# Designing a minibinder against a phage tail assembly protein

The target is a phage tail assembly protein from Halomonadaceae.

Target sequence: MTFVLKSVPDITVPVTIQVPGEAEAKTIEARWRLHPVSRTQELLEQQRLGELTDEALVGQDLLGLEGITDEAGEAVPFSDELVAQLLDIAYVRRPLVLSWFAAQQGRAEAAAKN

Starting binder sequence: NKLSLKEKRKLLEDNGQTFVYMYYYMKLKEESEFKNLSFEEFDKLVEEGDDEKILEHFPNYKEMLPEIDKMIESFKN

Co-folded model of the target and the binder:
């Protein structure tokens, strides 16, 4: 078994969404770009300084979403429009954004589940 | 300034600054000699409104609140 050093690694993590008024949580999959620890710290500092928004950080690092369907049960393809729509939904925004942090920490679990 | 950490978290999130919350967790953890609380455990304490337990694990926590409050005040512009 060989550890492979990647120049632009990524990881797929579950995102657990609690829809208000529904008893059952939903889980989708988010694929995130991974950064070296120093870059992760820089990105968080940029937001603290008002230089980086949630939308900008998600836009640069979110590489894919799976497990989203419309009301007809059809898969909704990953797009910038889908991401903008999801970030405008508070109960989706939070677990999605927190999953970025879980990904950077090497954790496979959605942060908002618990 | 009378807001709970849960309420402050929501204001940060509503204003597109959710990652600032993670920044402060990382700073608190880095500066704490005594705590191995994971982000998930920390966030759960915030969600439950157990600020006393947060302070117990991160006694430096209240030193960071003025900076958070300043950022929240800036959202009113």
């Amino acid at each position: 078994m060989t550890f492979v050093l990647k120049s632009v690694p990524d990881i797929t993590v579950p995102v657990t969404i609690q829809v208000p008024g529904e008893a059952e949580a939903k889980t989708i999959e988010a694929r995130w770009r991974l950064h070296p620890v120093s870059r992760t710290q820089e990105l968080l500092e940029q937001q603290r300084l008002g230089e980086l928004t949630d939308e900008a950080l998600v836009g640069q690092d979110l590489l894919g979403l799976e497990g989203i369907t419309d009301e007809a049960g059809e898969a909704v393809p990953f797009s910038d429009e889908l991401v903008a729509q999801l970030l405008d939904i508070a109960y989706v925004r939070r677990p999605l954004v927190l999953s970025w942090f879980a990904a950077q920490q090497g954790r496979a679990e959605a942060a908002a589940k618990n | 300034n009378k807001l709970s950490l849960k309420e402050k978290r929501k204001l940060l999130e509503d204003n597109g600054q959710t990652f600032v919350y993670m920044y402060y967790y990382m700073k608190l953890k880095e500066e704490s000699e005594f705590k191995n609380l994971s982000f998930e455990e920390f966030d759960k304490l915030v969600e439950e409104g157990d600020d006393e337990k947060i302070l117990e694990h991160f006694p430096n926590y209240k030193e960071m609140l003025p900076e958070i409050d300043k950022m929240i005040e800036s959202f009113k512009n």

All structures and binding outcomes here are computed estimates, which only experiments could confirm.

## The binder's central loop and neighboring helices

Is Phe19Ile an edit I'd regret ordering? No, predicted binding improves, and this candidate becomes the working design. In the binder's loop, Phe19 touches target Leu44, Gln47, Asp54, Leu57, Val58, Val97 and Trp100. Isoleucine gives up Asp54, Val58 and Val97, while binder Gly16 gains a backbone hydrogen bond to target Gln47. A smaller hydrophobic side chain may let the loop settle more comfortably.

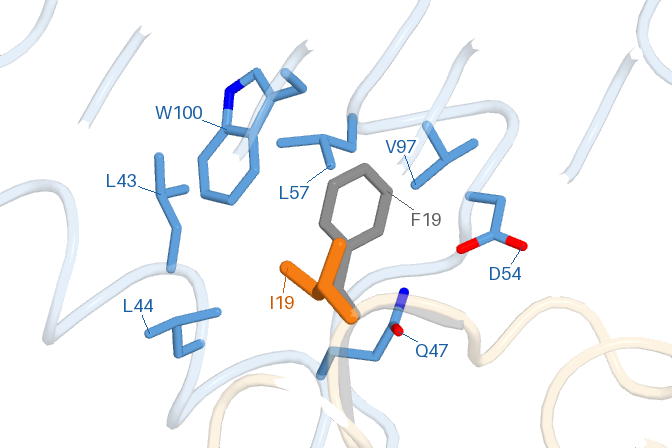
Phe19Ile, with the old side chain gray, the new one orange, and target residues including Leu44, Leu57 and Trp100 blue. These views use one predicted model apiece and draw its polar contacts as dashes; a bond that most other predictions lack is treated as absent in the text.

Is Ile19Val/Tyr24Pro/Met26Gln a gain or a loss for binding? A large predicted loss, with no reliable placement on the target. Beforehand, binder Ile19 occupies the hydrophobic patch, while Tyr24 and Met26 in helix 2 rest against target Arg48 and Phe101, respectively. Proline could distort that helix, but the three effects cannot be separated.

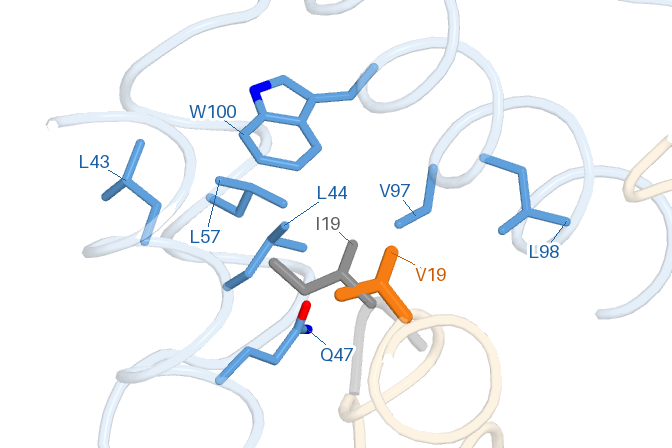
Ile19Val beside target Leu44, Leu57 and Trp100.

Is Thr18Ser/Tyr24Gln/Met26Phe a stronger binder than the working design? No, it is predicted to be weaker. Binder Ser18 keeps threonine's hydrogen bonds to target Asp54 but loses Val97, and binder Gln24 lacks tyrosine's contact with target Arg48. Although the new phenylalanine reaches target Leu98 and Gln105 as well as Phe101, the binder shifts and its loop loses hydrogen bonds to target Gln47.

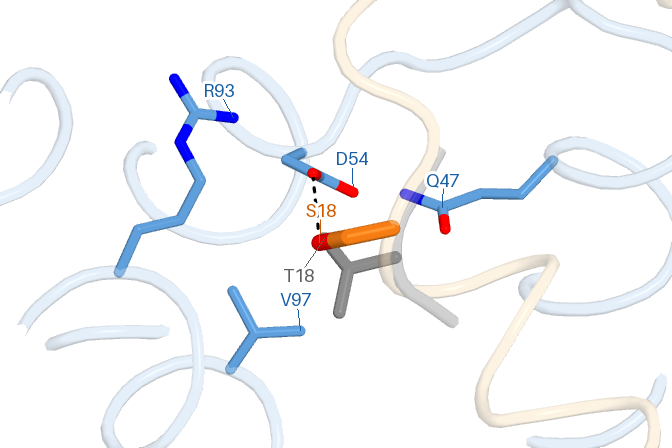
Thr18Ser near target Gln47, Asp54 and Val97.

Would ordering Gly16Tyr/Gln17Tyr/Glu67Ser give me a better binder? No, a far worse one is predicted, and its position is uncertain. Binder Gly16 ordinarily makes backbone hydrogen bonds to target Gln47 and Asp54, and binder Gln17 touches that same glutamine. Two aromatic rings may disturb this loop, while serine removes helix 5's salt bridge to target Arg48.

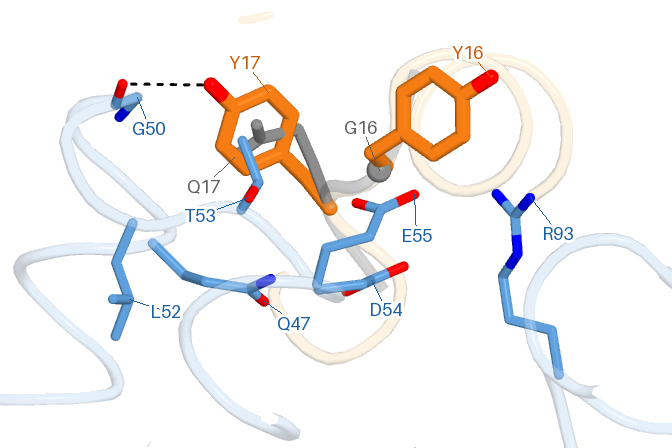
Gly16Tyr and Gln17Tyr with target Gln47, Asp54 and Arg93.

## The charged flanks and the contacts between them

Would I regret ordering Arg9Pro/Glu67Arg? Probably, since computed binding gets much worse and no dependable complex emerges. Binder Arg9 in helix 1 normally leans on target Arg94, and binder Glu67 pairs with target Arg48. Proline may disrupt the helix, and the charge reversal could turn attraction into repulsion.

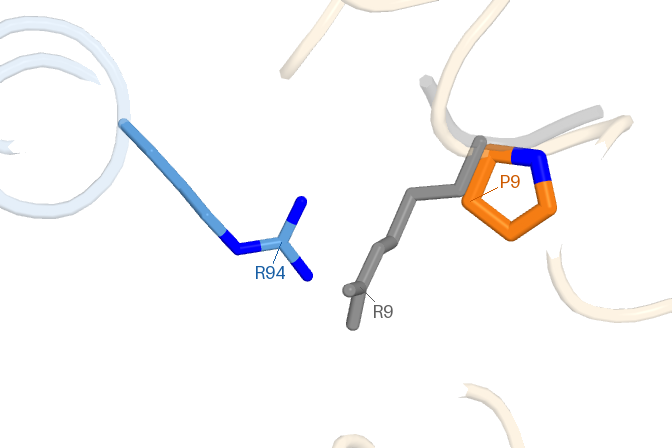
Arg9Pro beside target Arg94.

Would you call Arg9Glu/Val20Glu a gain or a loss? Seemingly a large loss, by prediction. Glutamate at binder position 9 looks complementary to target Arg94, but the model is too uncertain to show a pairing. Binder Val20, at the start of helix 2, lies against target Gln47 and Arg48, where a longer side chain may fit poorly.

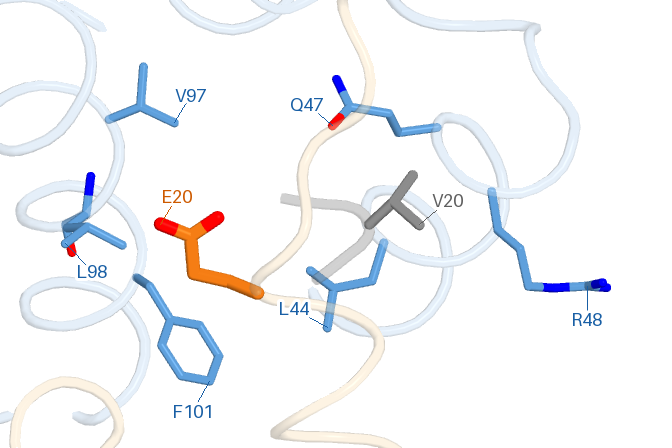
Val20Glu, overlaid on the working design's pose, near target Leu44, Gln47 and Arg48.

Does Val20Leu alone bind more strongly than the working design? No, it is expected to be far weaker. Valine contacts target Gln47 and Arg48 and hydrogen-bonds to Gln47 through its backbone, whereas the leucine candidate cannot be placed reliably. Both residues are hydrophobic, which suggests that size or shape matters here.

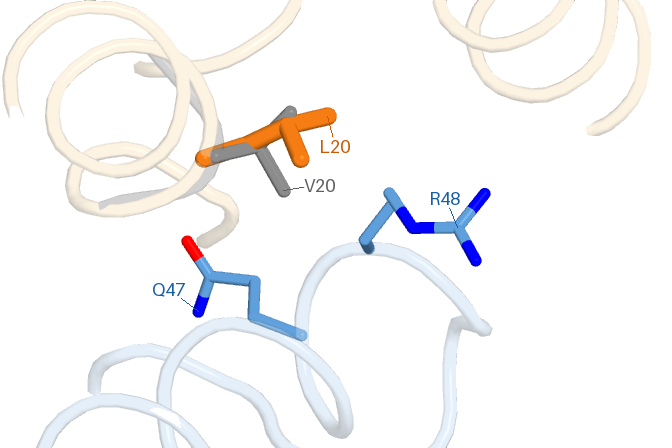
Val20Leu next to target Gln47 and Arg48.

Would Glu13Ala/Phe39Asn give me a better binder than I have now? No, the prediction is far worse, with no trustworthy arrangement. Alanine removes helix 1's salt bridge to target Arg94. Polar asparagine replaces the helix 3 ring that covers target Leu98 and Phe101. Either loss could be responsible.

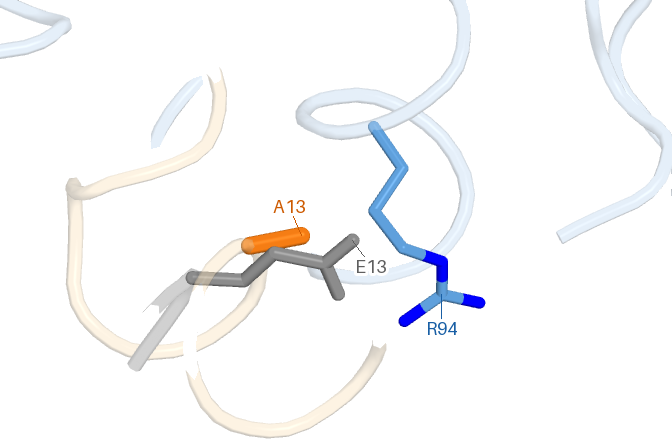
Glu13Ala beside target Arg94.

Is Gly16Ala/Ile19Thr/Asp43Pro something I'd regret? Probably, as modelled binding falls sharply and the binding geometry is unresolved. Alanine restricts the binder's loop, threonine brings a hydroxyl to a position facing target Leu44 and Trp100, and proline removes helix 3's salt bridge to target Arg94. Each is a plausible cost.

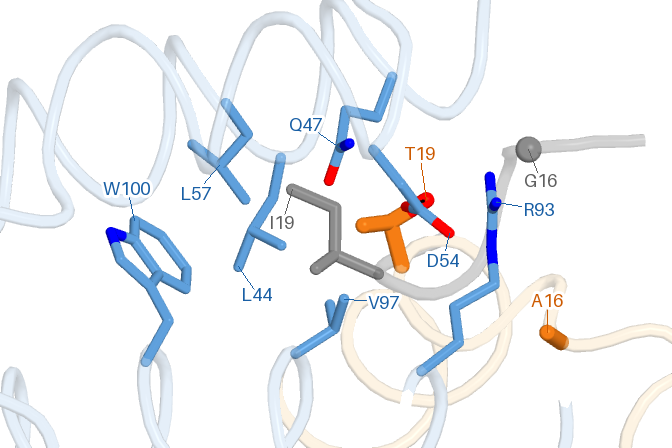
Gly16Ala and Ile19Thr among target Leu44, Gln47, Asp54 and Trp100.

In your view, is Arg9Lys a gain or a loss? A predicted loss. Lysine keeps a positive charge near target Arg94 but loses arginine's close contact with it, and binder Met22 loses touch with target Val97. Arginine's flat end group may provide packing that offsets the repulsion.

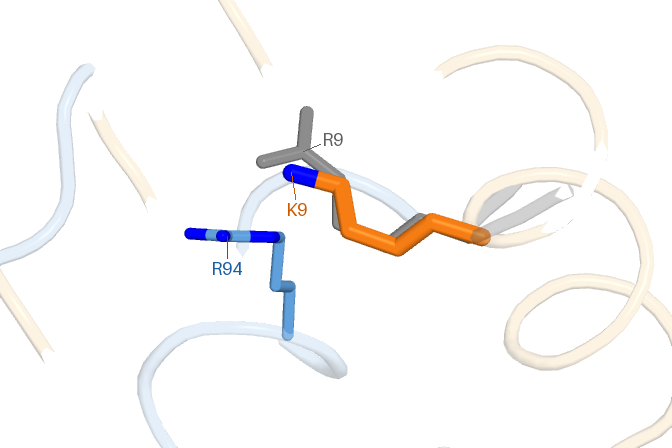
Arg9Lys next to target Arg94.

## The target's hydrophobic face

Is Ile19Val/Met22Ile stronger than the working design? No, it is computed to be weaker. The shorter valine no longer reaches target Leu57. In binder helix 2, Ile22 keeps methionine's contacts with target Leu98 and Phe101 but drops Val97. Thinner hydrophobic coverage may explain the decline.

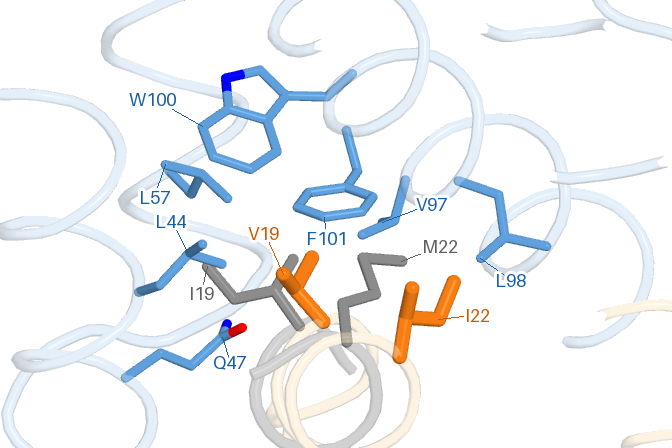
Ile19Val and Met22Ile with target Leu57, Val97, Leu98 and Phe101.

Would ordering Met22Ile/Ser32Pro give me a better binder? Yes, a far better one is predicted, and both edits join the working design. Binder Ile22 trades target Val97 for Leu44 while keeping Leu98 and Phe101, and binder Thr18 gains target Leu98. Binder position 32 makes no lasting target contact before or after, though proline might stiffen its loop. Neither edit can take the credit alone.

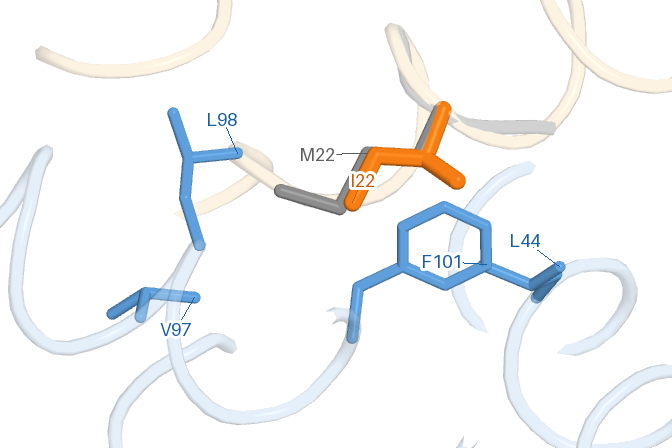
Met22Ile among target Leu44, Val97, Leu98 and Phe101.

## Around target Gln47, Asp54 and Trp100

Would I regret ordering Gly16Tyr? Probably, because predicted binding gets much worse. Tyrosine keeps the backbone hydrogen bond with target Asp54 and adds contacts with Asp54, Glu55 and Arg93, but loses the bond to Gln47. Glycine may permit a loop shape worth more than the added surface.

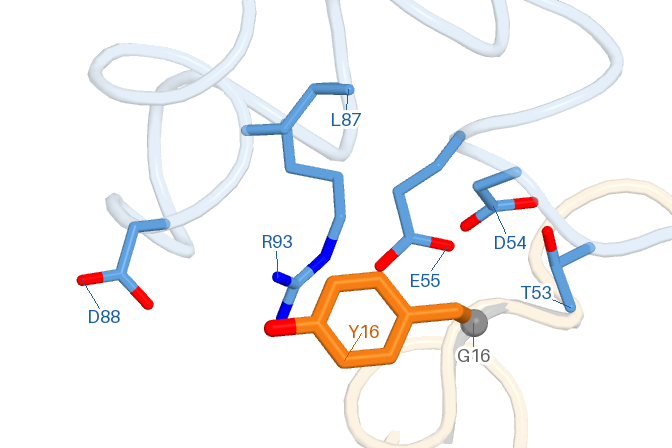
Gly16Tyr near target Asp54, Glu55 and Arg93.

Is Gly16Tyr/Ile19Leu a gain or a loss? Seemingly a loss in computed binding. Leucine retains isoleucine's partners, while tyrosine again forfeits the hydrogen bond to target Gln47. The drop is smaller than with tyrosine alone, for reasons the contacts leave unclear.

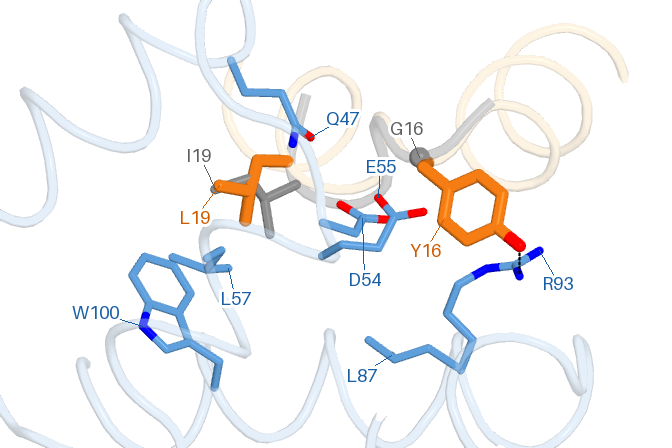
Gly16Tyr and Ile19Leu with target Gln47, Asp54, Arg93 and Trp100.

Is Gly16Leu/Gln17Phe/Ile19Val a stronger binder than the working design? No, it is modelled as far weaker. Binder Phe17 extends beyond target Gln47 to Gly50, Leu52 and Thr53, and valine keeps isoleucine's partners. However, binder Leu16 lacks glycine's bond to target Gln47, and binder Phe39 loses target Phe101. The new contacts apparently fail to compensate.

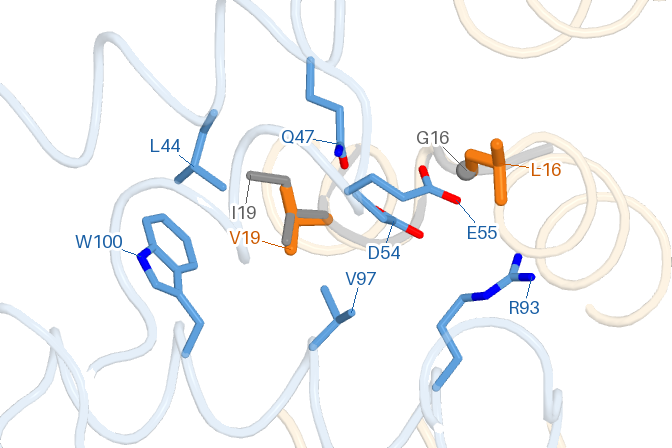
Gly16Leu and Ile19Val near target Gln47, Asp54, Glu55 and Trp100.

Would ordering Ile19Leu alone give me a better binder? No, a worse one is expected. Leucine adds target Val97 to isoleucine's contacts, but binder Thr18 loses target Leu98 and binder Ile22 loses target Leu44. Moving the side chain's branch point may unsettle these neighbors.

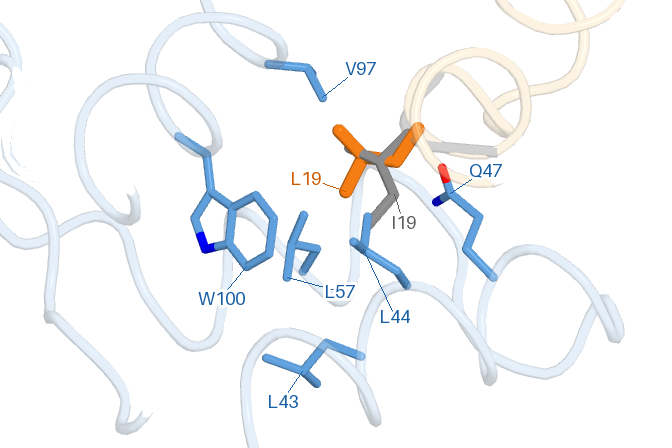
Ile19Leu among target Leu44, Leu57, Val97 and Trp100.

Is Ile19Leu/Ile22Pro/Pro32Gly something I'd regret ordering? No, predicted binding improves, and all three edits are kept. Leucine again adds target Val97, binder Pro22 retains only target Phe101, and binder Gly32 makes no stable target contact. Binder Gln17 and Val20 both lose target Gln47, so the contacts do not explain the gain. Proline near the start of helix 2 might favor a shape that suits leucine, but only the combination is shown to help.

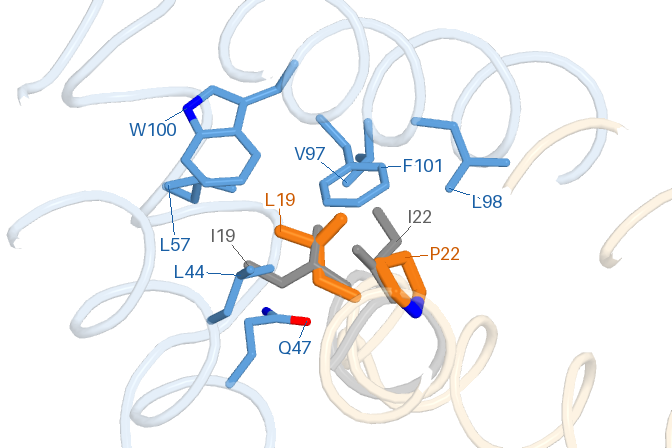
Ile19Leu and Ile22Pro with target Leu44, Val97, Trp100 and Phe101.

## The whole interface

This last candidate is the best overall. It differs from the start by Phe19Leu/Met22Pro/Ser32Gly and is predicted to bind far better, with a confidently modelled interface.

Final binder sequence: NKLSLKEKRKLLEDNGQTLVYPYYYMKLKEEGEFKNLSFEEFDKLVEEGDDEKILEHFPNYKEMLPEIDKMIESFKN

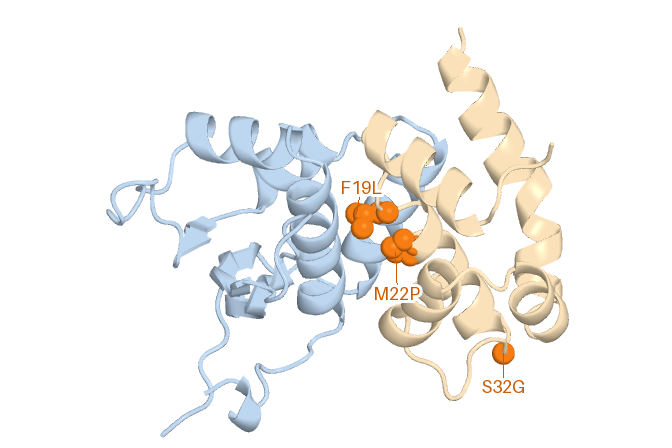
The final complex, with the target pale blue, the binder pale orange and side chains that differ from the start as orange spheres.

The predictions favor a medium-sized aliphatic side chain at binder position 19, against target Leu44, Leu57 and Trp100: isoleucine or leucine, depending on the accompanying edits. They also favor keeping binder Gly16 and Thr18, which hydrogen-bond to target Gln47 and Asp54, along with the binder's compact Val20. Binder Pro22, Met26 and Phe39 supply nonpolar cover for target Phe101, though the proline is supported only alongside the binder's Leu19 and Gly32.

On the flanks, the favored design meets arginines with acids: binder Glu13 and Asp43 pair with target Arg94, binder Glu40 with target Arg107, and binder Glu67 with target Arg48. The binder's Tyr23, Tyr24 and Met71 also lie against that last arginine, and binder Arg9 is preferred to lysine.

The predictions argue against bulk at binder position 16 and longer side chains at 20. Less certainly, because those edits come in groups, they disfavor polar replacements at hydrophobic contacts, broken salt bridges, and proline at binder positions 9, 24 or 43.